Side-chain substitutions in a minibinder against a Halomonas NUDIX protein

The target was a NUDIX domain-containing protein from Halomonas.

Target sequence: MSIHEEEEVKPIPAVAAALVHQDRVLTIRRRNPPNAGMLALPGGRLEPGETLFEAARRELYEETGLTAGPERVLTAIDQLQHDEKGRLLSHYVIVVVSCRWTGGNAMAGDDASEMLWLDERQVREEPDLCASARRVALLLLEPQAIR

Starting binder sequence: EIILFLETIDVSEELAKELVEKVKELLKNPEKKEKFLKIAKEFMKKGGVSVYENEDYIILSVDASLAEEFLAAL

Computed backbone of the complex, before any changes:
Amino acid sequence: MSIHEEEEVKPIPAVAAALVHQDRVLTIRRRNPPNAGMLALPGGRLEPGETLFEAARRELYEETGLTAGPERVLTAIDQLQHDEKGRLLSHYVIVVVSCRWTGGNAMAGDDASEMLWLDERQVREEPDLCASARRVALLLLEPQAIR
Amino acid sequence: EIILFLETIDVSEELAKELVEKVKELLKNPEKKEKFLKIAKEFMKKGGVSVYENEDYIILSVDASLAEEFLAAL
Repeated sequence: MSIHEEEEVKPIPAVAAALVHQDRVLTIRRRNPPNAGMLALPGGRLEPGETLFEAARRELYEETGLTAGPERVLTAIDQLQHDEKGRLLSHYVIVVVSCRWTGGNAMAGDDASEMLWLDERQVREEPDLCASARRVALLLLEPQAIR
Repeated sequence: EIILFLETIDVSEELAKELVEKVKELLKNPEKKEKFLKIAKEFMKKGGVSVYENEDYIILSVDASLAEEFLAAL
């Protein structure tokens, strides 16, 4: 019996890695539906037994090849997605972790890569950048950002 | 035939449903769609709205800080 149980959307814990280098924020272009094509911070679901910092480091490396040292939790976000009929499709609880770049292939995105470094103007103007990533990126690039 | 997805950040269910209904209606008419895109572009500069579109779907992404104001402007 394979009856599809549609209605129980559960909150899913996830992380996003917030990395700034030379006044640019690291973003990645999502490959998978439903947000395929949008730019976001690197990140993904926690794995069982994984701390927030371990997840941030892992997701950053998996998506960009960069190694970084997680430093602190910046904020948490409720990210929901609805379909055109207003039905809830997903709910992520995303903990944003600041990271300091320590190594790895620091290649900026090119034709083969879904990785982009955005400066402040690009963060404000890029239509593909999702709203949560834009909010976090602006906080990271503002001169008075302490927390 | 373009499918709408709404991504919200810290927005209530009730407001999210209002946004979906309003934007879906605007997307039915090319003239209203252009108005919607202009408004979204203005709100994007404030940091709390993003619109992504390809041949198959549109994703509207809206932050709680601007959600009510954005809806009112549509």

All structures and binding outcomes here were computed, and none has been checked by experiment.

Leu6Glu rendered the binder far less potent in prediction, and the starting design remained the incumbent. Leu6, in the binder's first strand, had formed a backbone hydrogen bond with target His82, whereas the variant could not be placed reliably on the target. Glutamate could offer the same backbone bond, so the likely problem was a charge where a hydrophobic side chain had been.

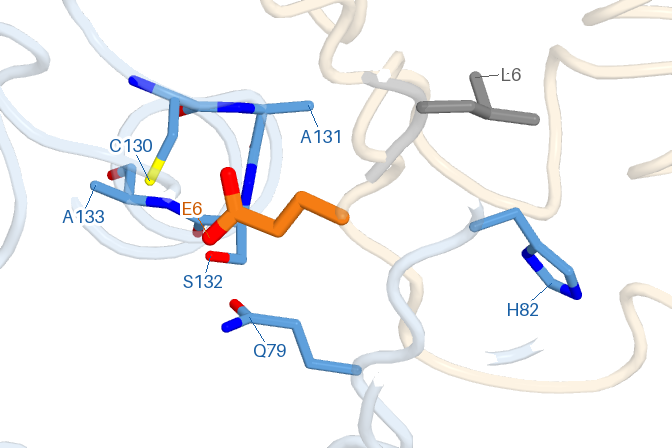
Leu6Glu laid onto the earlier pose near target Gln79, His82 and Ala131, with the old side chain gray, the new one orange and target residues blue. Throughout, dashed lines are the polar contacts of just the one model drawn; the text goes by what most predictions agree on, which may be fewer bonds.

Predicted affinity for the Ala16Phe variant fell sharply. Ala16, in the binder's first helix, had only grazed target His82, and with phenylalanine no dependable binding arrangement emerged. A small residue with little contact can look like an opening for a larger one, but there was probably no room for a ring.

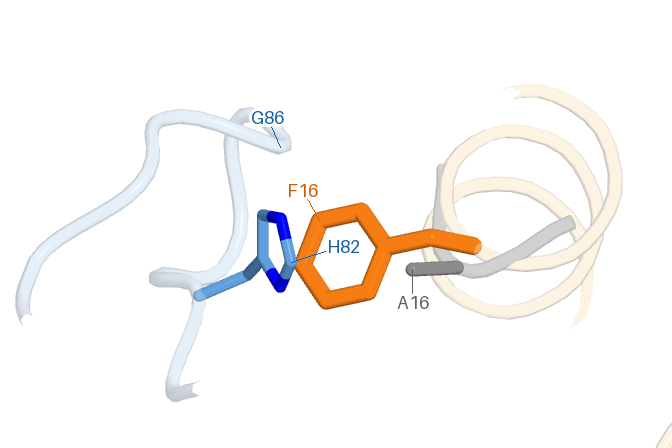
Ala16Phe superimposed on the earlier pose, with target His82 and Gly86.

The Ile9Arg variant was dropped, as it was predicted to bind much worse. Ile9, in the first strand, had nestled against target Ile77, Ala131 and Ser132; arginine left the binder's position uncertain. This largely nonpolar patch presumably suited a compact hydrocarbon better than a long, charged side chain that is costly to remove from water.

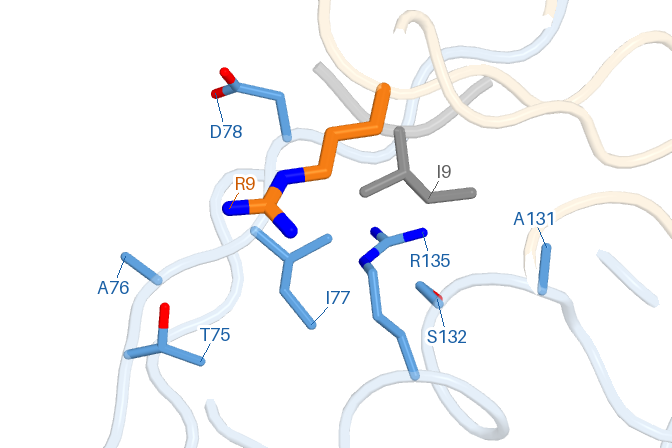
Ile9Arg among target Ile77, Ala131, Ser132 and Arg135.

Asp63Trp made the binder less potent in the model. Asp63, in the third strand, had both leaned against target Arg135 and formed a salt bridge with it. Tryptophan kept the contact but could not pair with the charge, which suggests that the salt bridge was worth more than an aromatic surface.

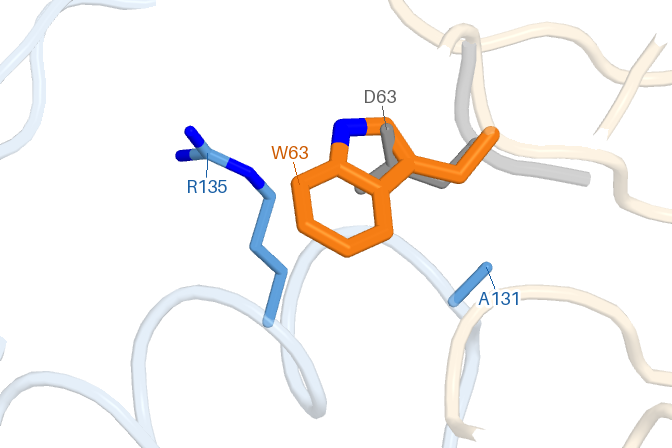
Asp63Trp beside target Ala131 and Arg135.

Predicted affinity for the Phe5Trp variant went down. Phe5, in the first strand, had rested on target Leu89. Tryptophan retained that contact and also reached target Pro34 and Asp83, so the contacts alone did not explain the loss. The larger ring system may have fitted awkwardly despite touching more of the target.

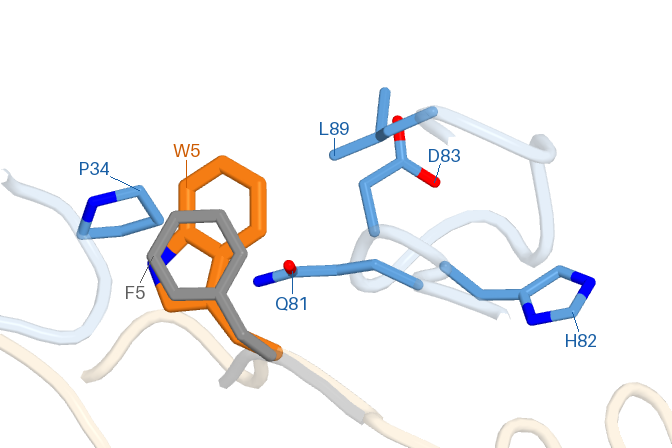
Phe5Trp with target Pro34, Asp83 and Leu89.

The Ser61Asn variant was set aside, with weaker predicted binding. Ser61, in the third strand, had hydrogen-bonded to the backbone of target Ala131. Asparagine preserved the bond and pressed against target Cys130 and Ala131, while binder Ser50 gained a bond to the Ala131 backbone. These additions did not account for the decline, though a longer side chain may have crowded a close approach.

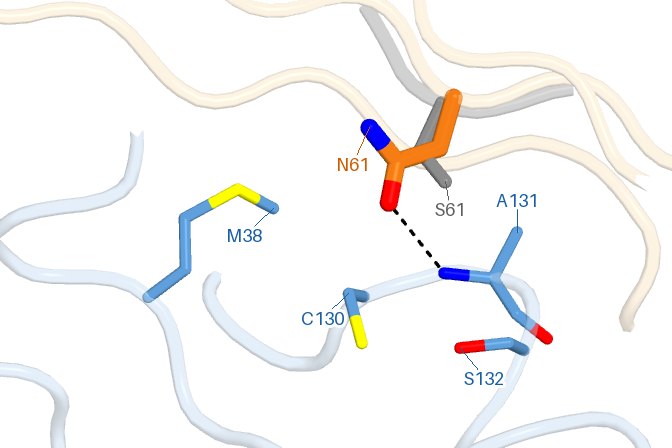
Ser61Asn next to target Cys130, Ala131 and Ser132.

Ser50Asp lowered the binder's predicted potency. Ser50, in the second strand, had hydrogen-bonded to target Arg134 and to the backbone of target Leu129. Aspartate formed a salt bridge with Arg134 and touched Ala131, and binder Phe5 picked up target Gln81, but the Leu129 bond disappeared. A hydroxyl can both donate and accept hydrogen bonds, whereas a carboxylate only accepts, and the new salt bridge apparently did not repay that loss.

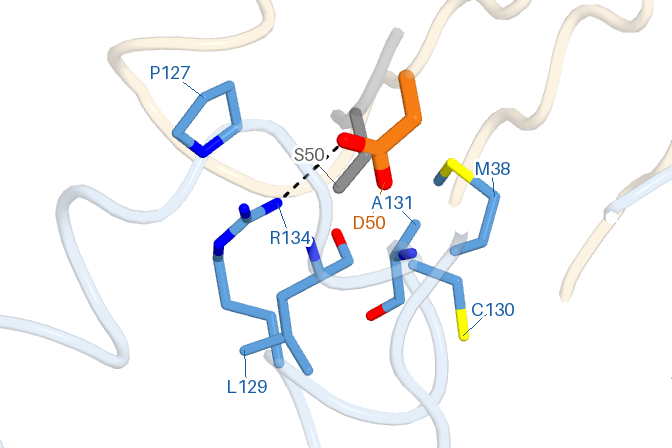
Ser50Asp with target Leu129, Ala131 and Arg134.

Predicted affinity for the Leu6Lys variant dropped steeply. In place of the backbone pairing between Leu6 and target His82, there was again no trustworthy model of the complex. Since both signs of charge had fared badly, the position probably needed hydrophobic character, perhaps to support the binder's fold and hold the strand in place.

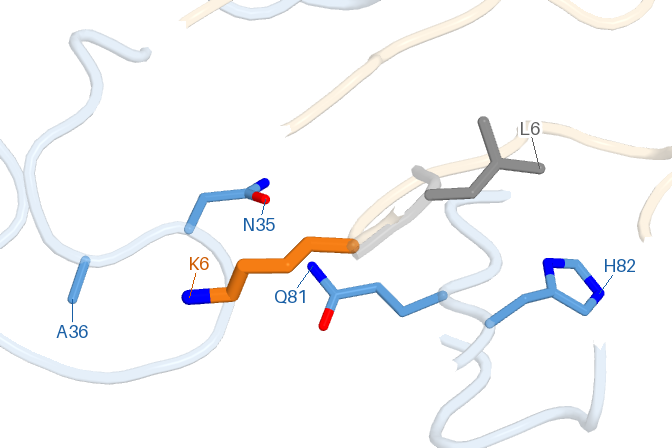
Leu6Lys near target Asn35, Gln81 and His82.

The Leu4Phe variant was kept, as it was predicted to bind better, and it became the incumbent. Leu4, early in the first strand, had met target Glu84 through a backbone hydrogen bond. Phenylalanine retained that bond and also lay against Glu84. Glutamate has a nonpolar stretch beneath its charged tip, and a broad ring may have covered it without disturbing the strand pairing.

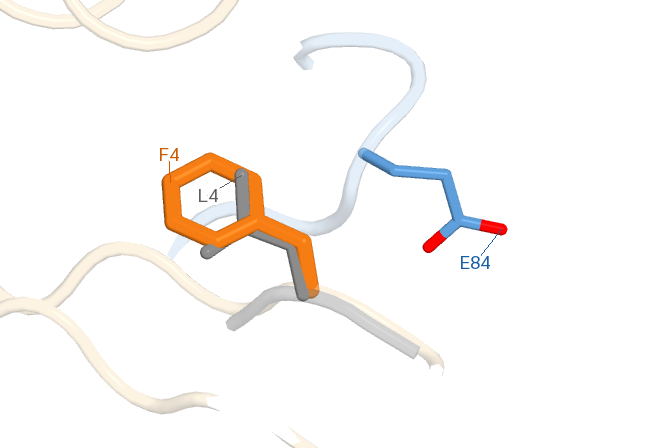
Leu4Phe beside target Glu84.

Glu13Lys, made on the Leu4Phe incumbent, rendered the binder less potent in prediction. Glu13, in the first helix, had lain against target His82 and hydrogen-bonded to it, whereas lysine made no lasting contact with the target. A carboxylate readily accepts a hydrogen bond from histidine and a charged amine cannot, which plausibly explains the loss.

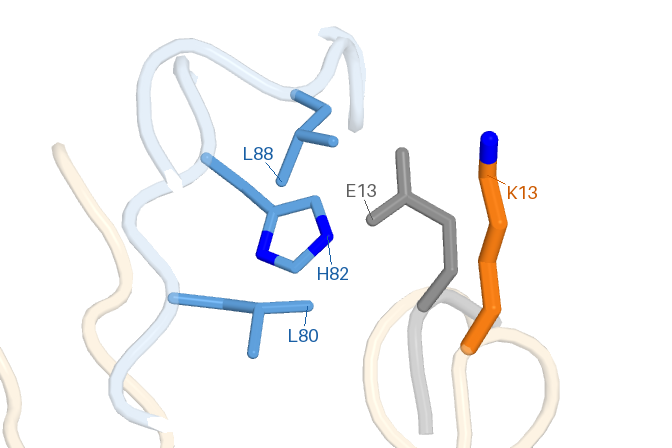
Glu13Lys with target Leu80, His82 and Leu88.

Predicted affinity for the Val49Asp variant fell a long way. Val49, in the second strand, had only brushed target Ala131 and Arg134, yet aspartate left the binder without a credible placement. So little contact could hardly explain so large an effect. Valine favors strands and aspartate does not, so the binder's own structure may have suffered.

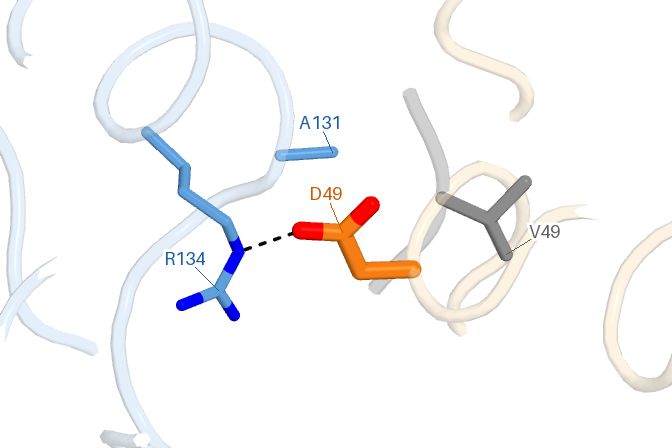
Val49Asp near target Ala131 and Arg134.

The Ala16Leu variant was discarded, with far weaker predicted binding. Where alanine had made glancing contact with target His82, leucine gave no reliable docked structure, just as phenylalanine had. With both an aliphatic and an aromatic replacement faring badly, size was the likeliest common cause.

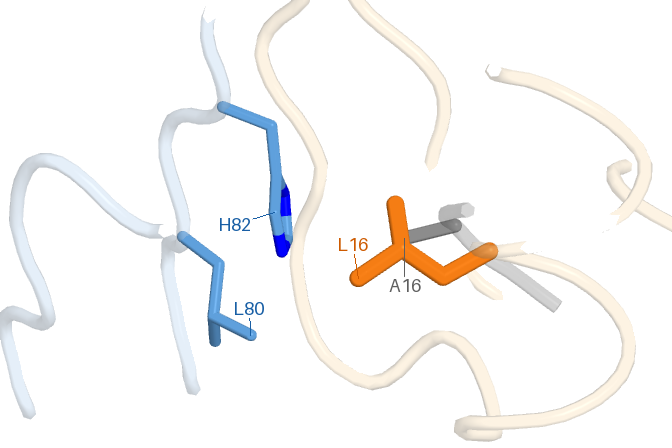
Ala16Leu laid onto the earlier pose, with target Leu80 and His82.

Tyr57Phe made the binder much less potent in the model. Tyr57, in the third strand, had hydrogen-bonded to the backbone of target Ala36, which phenylalanine scarcely reached. The two side chains differ only by a hydroxyl, so this was a clean comparison, and it pointed to that hydrogen bond as an important anchor.

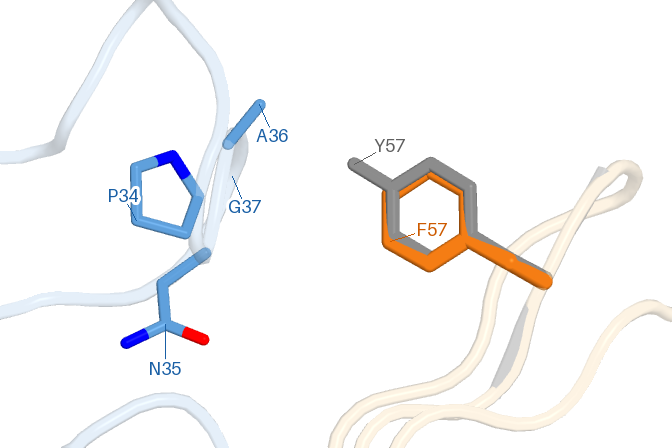
Tyr57Phe alongside target Asn35, Ala36 and Gly37.

Predicted affinity for the Asp10Gly variant declined. Asp10, in the loop after the first strand, had touched target Ile77, formed a salt bridge with Arg135 and bonded to the backbone of Asp78 through both its main chain and its side chain. Glycine kept only the main-chain bond, and binder Ile9 lost contact with target Gln79. Removing the carboxylate also removed a like charge close to Asp78, but any relief was apparently outweighed by the lost interactions and perhaps by added flexibility.

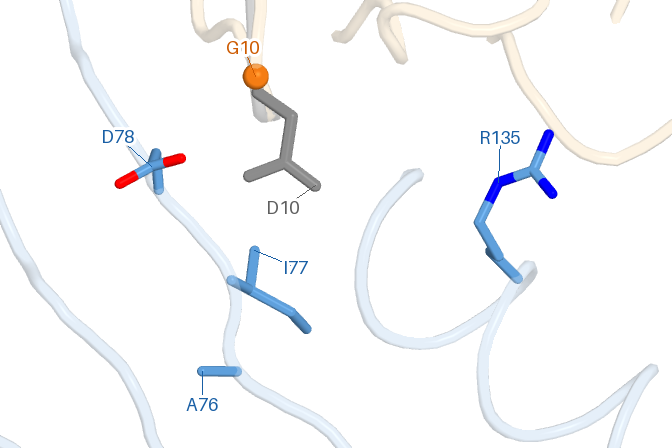
Asp10Gly with target Ile77, Asp78 and Arg135.

The Phe5Tyr variant was retained, with stronger predicted binding, and Leu4Phe/Phe5Tyr became the incumbent. In the Leu4Phe design, Phe5 had contacted target Gln81, Asp83 and Leu89; tyrosine kept Gln81 and Leu89. Elsewhere, binder Phe4 gained a further backbone hydrogen bond to Glu84 and Ile9 settled against Ala131, while Glu7 lost its hydrogen bond to Gln79 and Asp63 its packing against Arg135.

The new hydroxyl showed no hydrogen bond to the target, so the cause of the gain was unclear. Taken with the tryptophan result, it suggested that a single ring fitted this site and that tyrosine subtly improved the seating of the strand.

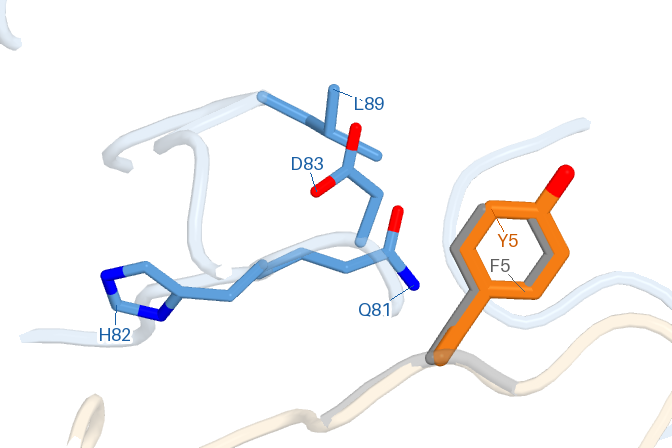
Phe5Tyr with target Gln81, Asp83 and Leu89.

Ser61Glu greatly reduced the binder's predicted potency, and the incumbent stood. Like asparagine, glutamate kept serine's bond to the backbone of target Ala131 and added contact with Cys130 and Ala131. Binder Glu7 gained a hydrogen bond to target Gln81, but Phe4 lost its extra bond to Glu84, Ile9 its contact with Ala131, and Ser50 its bond to Leu129. Both replacements for serine were larger, so crowding was a reasonable inference, possibly worsened here by a partly buried charge.

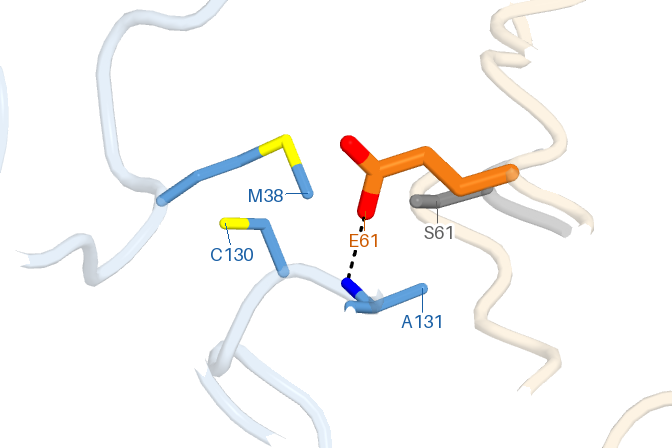
Ser61Glu beside target Met38, Cys130 and Ala131.

The best design overall was Leu4Phe/Phe5Tyr. It was predicted to bind far better than the starting design, and its interface was modelled with confidence.

Final binder sequence: EIIFYLETIDVSEELAKELVEKVKELLKNPEKKEKFLKIAKEFMKKGGVSVYENEDYIILSVDASLAEEFLAAL

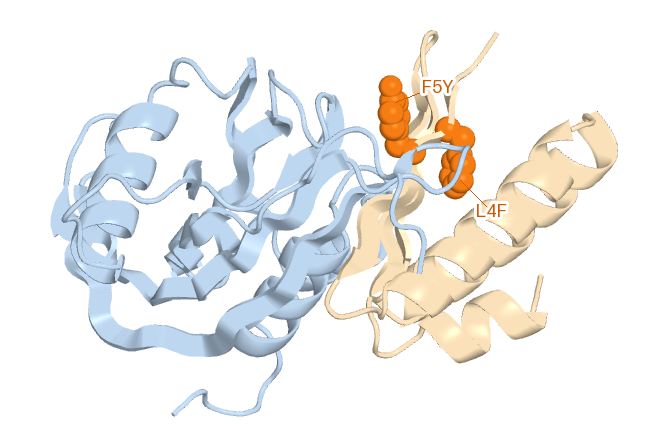
The whole final complex, with the target pale blue, the binder pale orange and the substituted side chains Phe4 and Tyr5 as orange spheres.

The predictions favored a binder whose first strand paired with the target through backbone hydrogen bonds, running from binder Phe4, Leu6, Thr8 and the loop residue Asp10 to target Glu84, His82, Leu80 and Asp78, respectively. Along that strand they favored phenylalanine at position 4, tyrosine at position 5 against target Gln81 and Leu89, and hydrophobic residues at positions 6 and 9, the latter against target Ile77 and Ala131.

Around the strand, the preferred polar groups were specific. Binder Asp10 and Asp63 supplied negative charges for target Arg135, and Glu13 a hydrogen-bond partner for His82. The hydroxyls of binder Ser50, Tyr57 and Ser61 engaged the target backbone at Leu129, Ala36 and Ala131. Binder Glu7, Val20, Met44, Tyr52 and Ile59 also contacted the target, but were never varied.

The predictions disfavored charge at binder positions 6, 9, 49 and 50, extra bulk at 16 and 61, tryptophan at 5, and loss of the Tyr57 hydroxyl or of the acids at 10, 13 and 63. They favored modest aromatic changes that preserved the strand pairing, and simply touching more of the target was often not enough.